# A nanobody against the SRP54 M domain of Rotaria

A phenylalanine in a glycine-rich loop near the target's N-terminus was the most distinctive residue of the site, its ring surrounded by side chains of the starting nanobody. The target was an SRP54 M-domain protein of the signal recognition particle from Rotaria sp. Silwood2. Every structure and every effect on binding described here came from computational prediction, and none was measured.

Target sequence: MFSGFGTEFMSKSNERESQARVKKMIYIMDSMNDSELDHPDGAKLFKTQPARYNRVARGASVSIRDVQDLIG

Starting nanobody: QVQLQESGGGLVQTGGSLRLSCKASGRKLIPYMFAWSRQAPGKQREFVASILWAIDVAYYSGSVKGRFTVSRDNAKETVYLQMNDLKPEDSAVYYCAARDLLRAYRTGYGEIYWGRGTQVTVSS

Predicted complex (target, then binder):
């Protein structure tokens, strides 16, 4: 996924953990719709409509906290 | 597709500071990873620092860690590279680059977009 672009930031000692964090981020974003991805203040959109956290967490098979940590 | 424009380069004395800017335009930045690279004459382009836009997590090469800071301003759609304690070996053309990580995940291919670069010259 990150081959040939910023590969130095993925040290051998932390490579698996770093990849897991990025993969989780990708799964969460893949479960967001275009309006959520394109929103100029996405955290505010989710804060005012908190059911979106639940839907995205289910779609990504992560916790609601994981979604909150990404979006805020 | 994103377009990138670097600015902020110039001439500075050893020990000085500069802040580079990379203005990104064309689409929303949440799925993007940004990187700063540099190339001195006769050398290969080398990684300097990177940032994941969505989670504001930064990574640094060993040669700049502790001296350089990458950051971003969501409202201005800009990535910064704050360079402190500059040395003559930091002299190079600095390039901003970006890759859409969600597109890379979905398609197996994520194109890397490059800016035109900005010259940094550190005098001894």

Numbering runs sequentially along each chain, without an antibody scheme. The phenylalanine was target Phe5, and the site continued along a central helix, from Arg21 to Asp30, to an acidic edge at Asp34 and Asp38. Each design was built on the best one so far, called the reference, and compared with it. All changes were made in the binder.

## The N-terminal loop and the central helix

The first design had glycine in place of Ala54, which grazed target Met25 and Leu70, and histidine in place of Arg99, which lay against target Phe5. Predicted binding was weaker. Both new residues kept the same partners, although the pose shifted. A more flexible CDR2 or the loss of arginine's reach and charge could have been responsible.

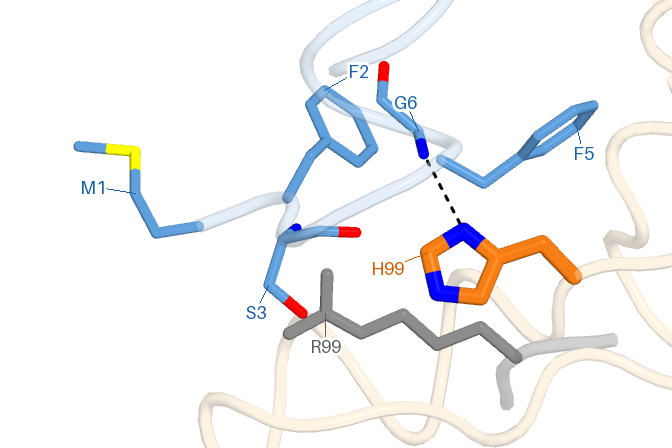
Histidine in place of Arg99 near target Phe2, Phe5 and Gly6, with the old side chain gray, the new one orange and target residues blue. These views use one predicted model apiece and draw its polar contacts as dashes; the text counts only contacts that most of the models share.

Glutamate was tried in place of Met33, a CDR1 residue resting on target Phe2, Phe5 and Phe9. The change was computed to be favorable, and this design became the reference. Glu33 stayed against Phe5 while hydrogen bonding to the target's Gly6 and Thr7 backbone and Thr7 side chain. Backbone NH groups at the start of a helix often lack partners, so the carboxylate probably served as a cap.

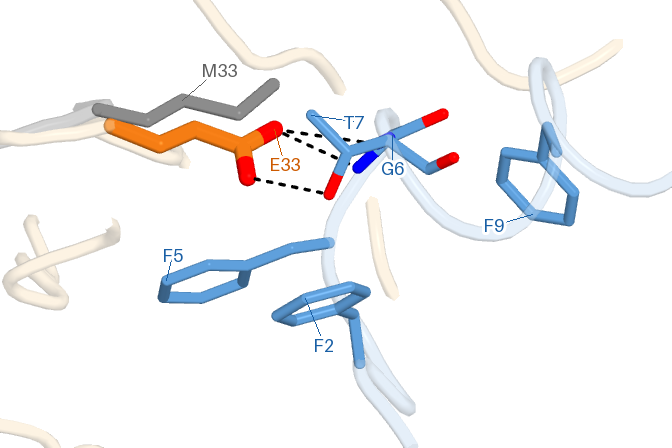
Glutamate in place of Met33, with target Phe2, Phe5, Gly6, Thr7 and Phe9.

Valine went in place of Ile30, which touched target Met29. Predicted binding was about the same, and the reference stood. The shorter side chain only just reached Met29, suggesting that this hydrophobic contact contributed little.

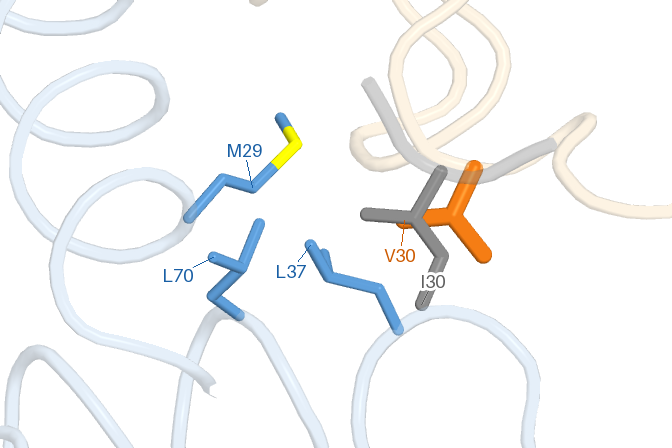
Valine in place of Ile30, with target Met29, Leu37 and Leu70.

In CDR3, methionine in place of Leu101 altered a residue in faint contact with target Phe2, Thr7 and Met25. The change was computed to be neutral and was not kept. Met101 sat just as loosely by target Phe2, Thr7 and Ile26, so the extra flexibility apparently found no better fit.

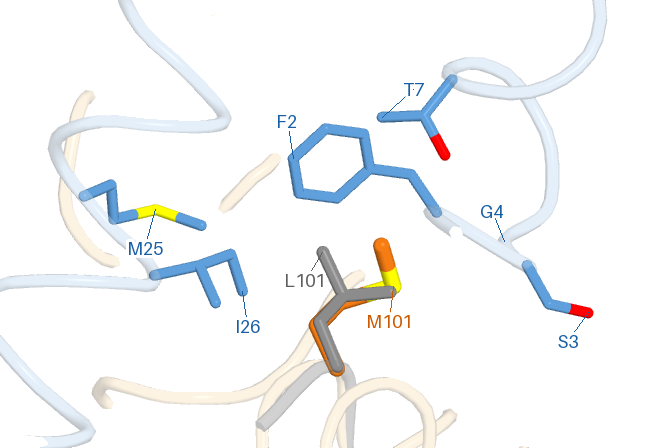
Methionine in place of Leu101, with target Phe2, Thr7, Met25 and Ile26.

One design combined leucine in place of Pro31, which met target Met29, with tyrosine in place of Leu52, which met target Thr7. It was expected neither to help nor to hurt and was set aside. Leu31 added target Leu37, and Tyr52 lay on target Val22 and Met25. However, Glu33 lost its hydrogen bond to target Gly6, and binder Tyr59 left Gly6 and Thr7, so gains and losses may have cancelled.

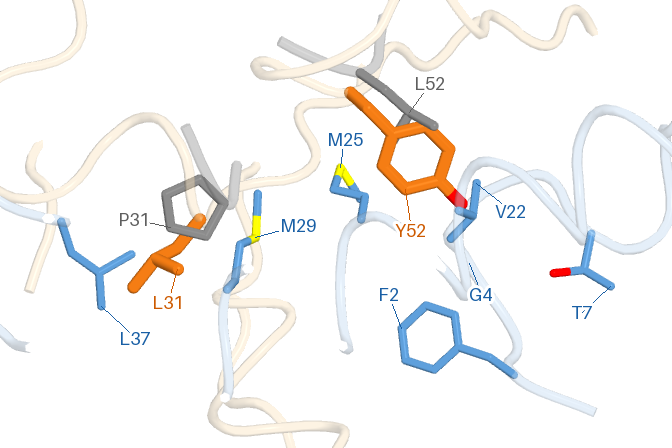
Leucine in place of Pro31 and tyrosine in place of Leu52, with target Thr7, Val22, Met25, Met29 and Leu37.

Arginine was placed at binder Gly108, which had no consistent contact with the target. Predicted binding was essentially unchanged, leaving the reference as it was. Arg108 also stayed clear of the target. A salt bridge appeared between binder Arg99 and target Glu8, but brought no net gain.

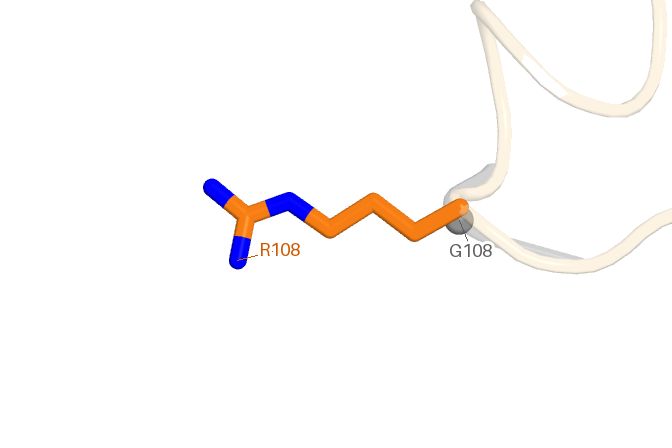
Arginine in place of Gly108, with no target residue close enough to be drawn.

## CDR1 at the acidic edge

Valine in place of Arg27 was paired with leucine in place of Lys28. Arg27 had formed a salt bridge with target Asp38, while Lys28 had formed one with Asp34 and lain along Leu37 and Asp38. The pair was expected to hurt and was dropped. Val27 lost contact, and Leu28 merely brushed the target. Removing both positive charges probably left this acidic surface without a complement.

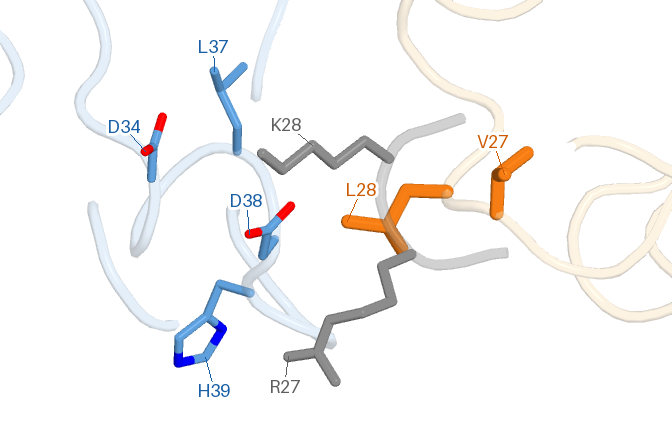
Valine in place of Arg27 and leucine in place of Lys28, with target Asp34, Leu37, Asp38 and His39.

Glycine in place of Lys28, on its own, removed the side chain that bridged to target Asp34. Predicted binding held roughly level, and the reference was retained. Gly28 skimmed target Leu37 and Asp38, while binder Arg99 gained bonds to target Thr7 and Glu8. The lysine seemed dispensable, at least with Arg27 present.

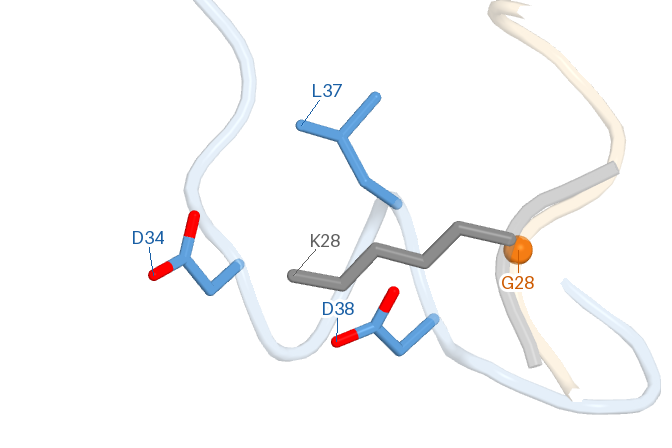
Glycine in place of Lys28, with target Asp34, Leu37 and Asp38.

Glutamate in place of Lys28 reversed the charge facing target Asp34, and isoleucine in place of Leu101 changed the loose contact with target Phe2, Thr7 and Met25. Together they were computed to be unfavorable. Glu28 lay against target Leu37, Asp38 and His39, and Ile101 settled on Met25. Repulsion from the aspartates was a plausible cause, though the isoleucine could not be excluded.

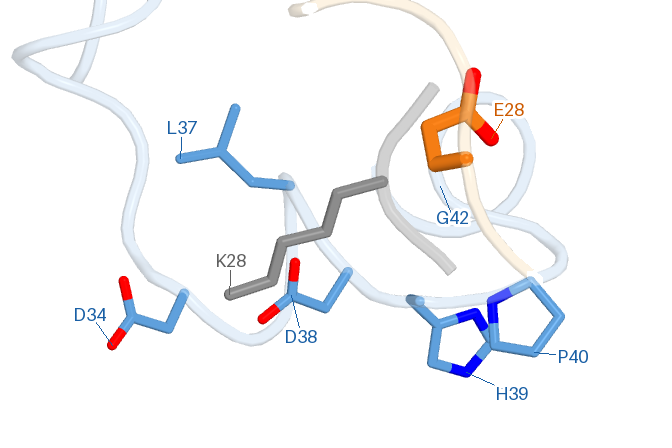
Glutamate in place of Lys28, with target Asp34, Leu37, Asp38 and His39.

## The helix face and its flanks

Valine in place of Ile55 came with histidine in place of Arg106. Ile55 had covered target Arg21 and Met25, with a backbone hydrogen bond to Arg21, and Arg106 had held target Asp30 in a salt bridge. Predicted binding was much weaker. Val55 retained only Met25, His106 made just a hydrogen bond to Asp30, and binder Tyr105 lost touch with that aspartate. Loosening both ends of the helix at once probably explained the size of the loss.

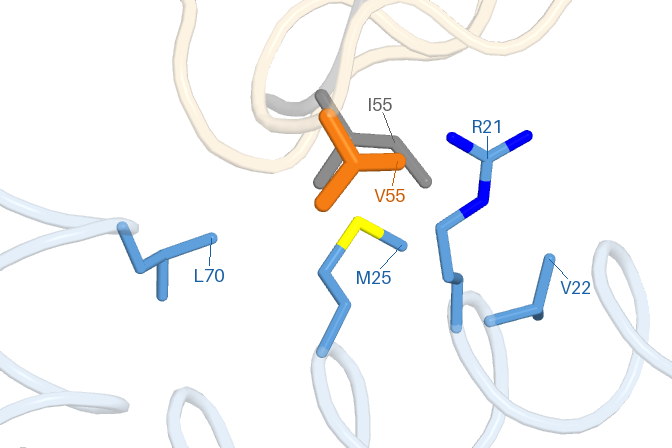
Valine in place of Ile55, with target Arg21, Val22, Met25 and Leu70.

Serine in place of Lys28 removed the bridge to target Asp34, while methionine in place of Glu33 restored the starting residue where glutamate had bonded to target Gly6 and Thr7. This design was expected to hurt. Ser28 hydrogen bonded to the backbone of target Leu37, and Met33 made only nonpolar contacts with target Phe5, Gly6 and Phe9. Given the earlier single changes at these positions, losing the glutamate was the likelier cause.

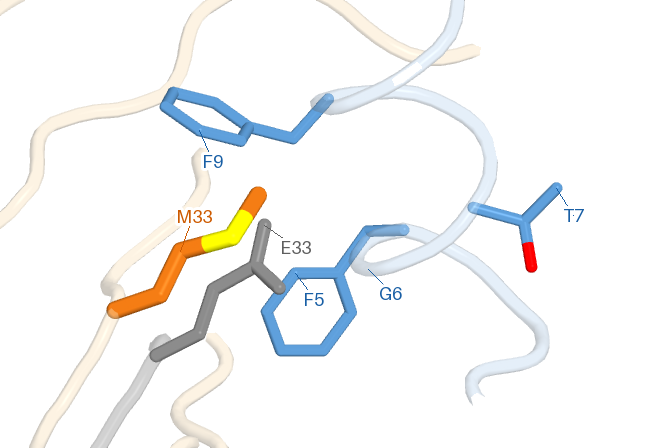
Methionine in place of Glu33, with target Phe5, Gly6, Thr7 and Phe9.

Histidine was put in place of Arg27, the salt-bridge partner of target Asp38. The change was computed to make little difference and was not adopted. His27 hardly reached Asp38. Either Arg27 or Lys28 could thus be replaced singly, perhaps because the other still supplied a positive charge.

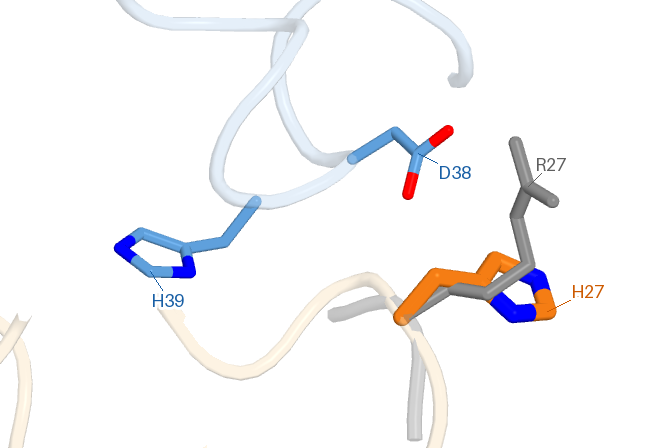
Histidine in place of Arg27, with target Asp38 and His39.

Arginine in place of Ile30, which touched target Met29, was combined with isoleucine in place of Tyr59, which spanned target Gly6, Thr7 and Met10. Predicted binding was stronger, and this became the reference. In a shifted pose, Arg30 formed salt bridges with target Asp34 and Asp38 and a backbone hydrogen bond with Leu37, while Ile59 kept Gly6 and Met10. The added charge plausibly suited the acidic edge, but neither change was tested alone.

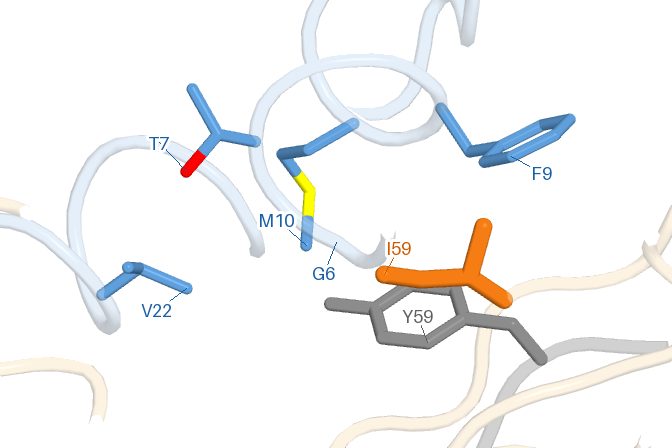
Isoleucine in place of Tyr59, with target Gly6, Thr7, Phe9 and Met10.

## CDR3 and the neighboring loops

Methionine went in place of Pro31, which sat on target Met25 and Met29, and asparagine in place of Ile112, which sat on target Phe2 and Phe5. The pair was computed to be strongly unfavorable. Met31 touched target Met29 and Leu37, Asn112 kept only Phe5, and CDR1 lost contacts with target Met32, His39 and Pro40. Since leucine had been tolerated at position 31 in an earlier pair, the polar amide beside the phenylalanines was the more likely problem.

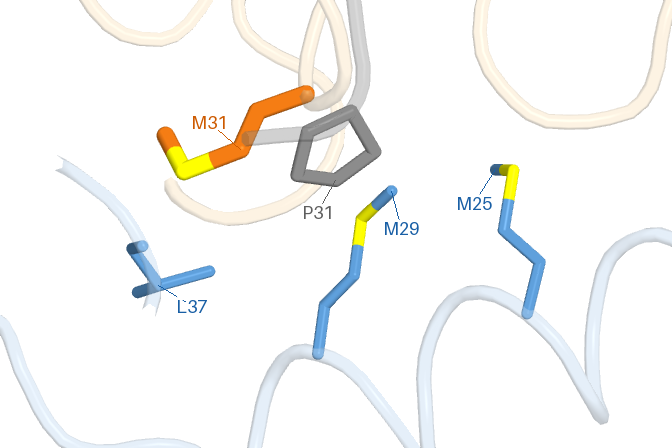
Methionine in place of Pro31, with target Met25, Met29 and Leu37.

Tyrosine in place of Arg106 again altered the residue paired with target Asp30. Predicted binding weakened. Tyr106 hydrogen bonded to Asp30 and leaned on target Ile26, but the pose moved and CDR1 left target Met32, His39 and Pro40. As with histidine here, a hydrogen bond seemed a poor substitute for the salt bridge.

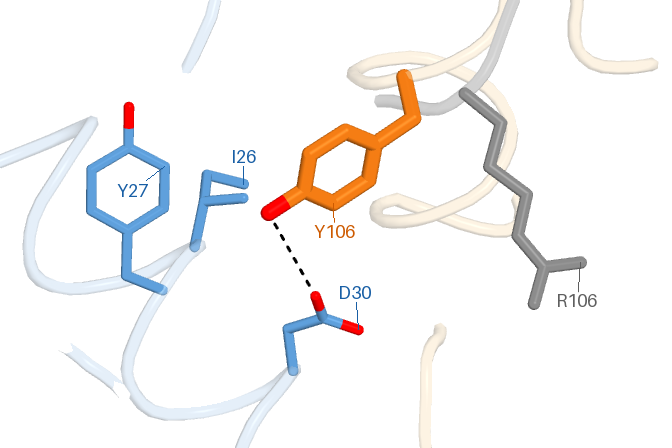
Tyrosine in place of Arg106, with target Ile26, Tyr27 and Asp30 and the old binder laid onto the new pose.

Valine in place of Leu52, then touching target Val22, was joined by proline in place of Gly110, which had no lasting target contact. The pair was expected to help and was carried forward as the reference. Val52 rested on target Met25, Pro110 stayed off the target, and binder Arg99 gained contact with target Glu8. Arg30 lost its backbone bond to target Leu37. The contacts did not clearly explain the gain, though proline may have stiffened CDR3.

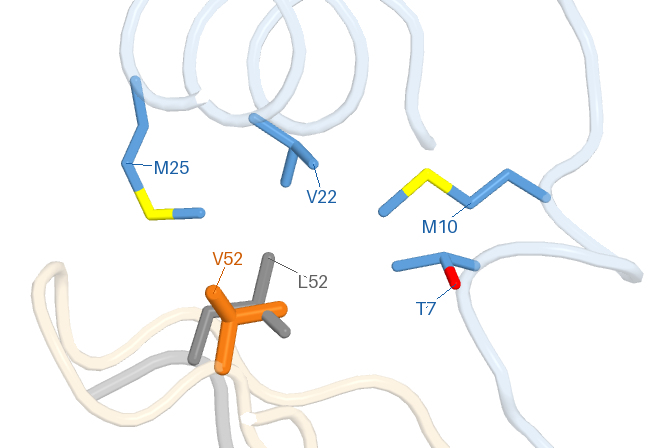
Valine in place of Leu52, with target Thr7, Met10, Val22 and Met25.

Phenylalanine was tried in place of Arg99, which by now lay against target Phe5, hydrogen bonded to Thr7 and formed a salt bridge with Glu8. Predicted binding was far weaker. Phe99 only grazed target Phe2, Ser3 and Gly4, and Glu33 lost its hold on target Thr7. Arginine therefore appeared to support a shared polar network that an aromatic ring could not maintain.

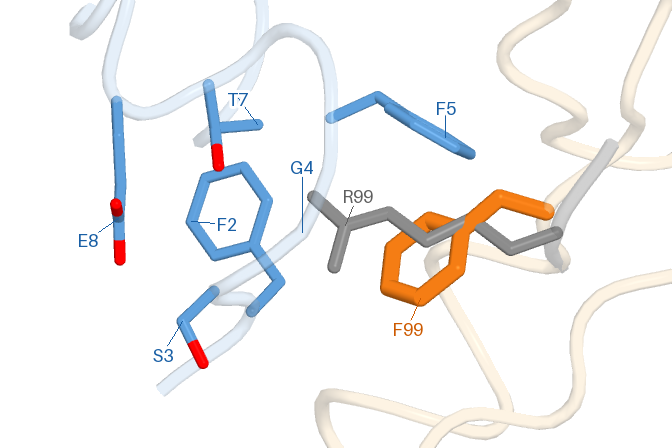
Phenylalanine in place of Arg99, with target Phe2, Phe5, Thr7 and Glu8.

Tyrosine in place of Arg30 accompanied valine in place of Tyr105. In this reference, Arg30 hydrogen bonded to the backbone of target Leu70, and Tyr105 covered target Ile26, Tyr27 and Asp30. The design was computed to be unfavorable and was discarded. Tyr30 preserved the Leu70 bond and added target Met29, whereas Val105 reached only Ile26. Lost coverage of the helix was a likely cause, although the charge removed at position 30 may also have mattered.

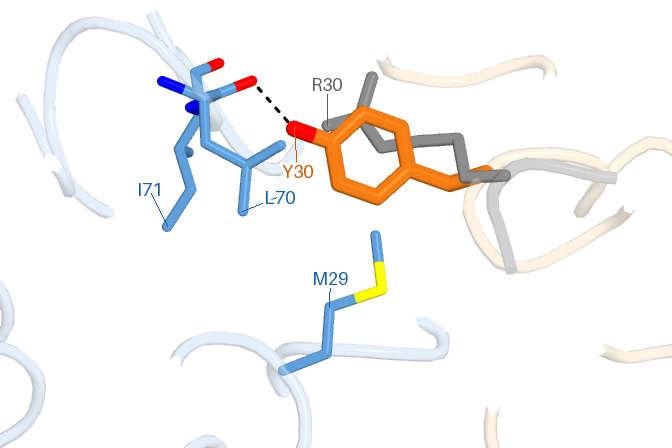
Tyrosine in place of Arg30, with target Met29, Leu70 and Ile71.

## What the target wants from a binder

The best design overall carried Arg30, Glu33, Val52, Ile59 and Pro110. Its predicted binding was far stronger than that of the starting nanobody, and its interface was modelled with confidence.

Final sequence: QVQLQESGGGLVQTGGSLRLSCKASGRKLRPYEFAWSRQAPGKQREFVASIVWAIDVAIYSGSVKGRFTVSRDNAKETVYLQMNDLKPEDSAVYYCAARDLLRAYRTGYPEIYWGRGTQVTVSS

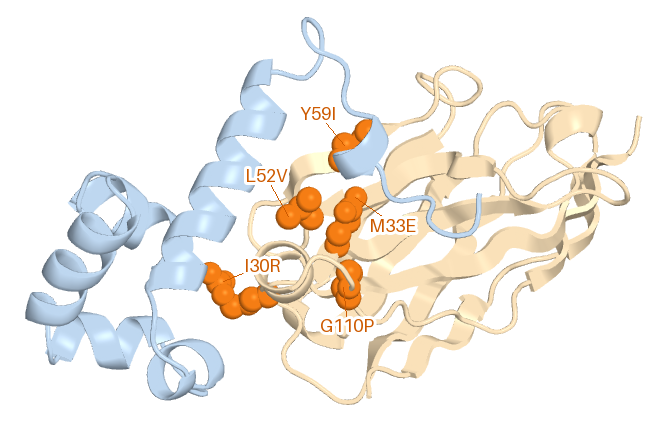
The whole final complex, with the target pale blue, the binder pale orange and side chains that differ from the start as orange spheres.

The predictions favored a nonpolar enclosure for target Phe5, built from binder Ala35, Phe47, Ala97 and Ile112, with polar partners beside it. Glutamate at binder position 33, bonding to target Gly6 and Thr7, was the only change computed to help on its own. Arginine at position 99 complemented it by engaging target Thr7 and Glu8.

Along the central helix, the predictions favored hydrophobic cover of target Met25 and Met29 by binder Val52, Ile55, Leu101 and Leu102, a broad side chain such as tyrosine at position 105, and arginine at 106 opposite target Asp30. At the acidic edge they favored some positive charge in CDR1, although neither Arg27 nor Lys28 was individually required.

The clearest changes to avoid were phenylalanine at binder position 99 and tyrosine at 106. Paired changes also argued, less directly, against smaller residues at 55 and 105, a polar residue at 112, a negative charge at 28, and removing the charges at 27 and 28 together.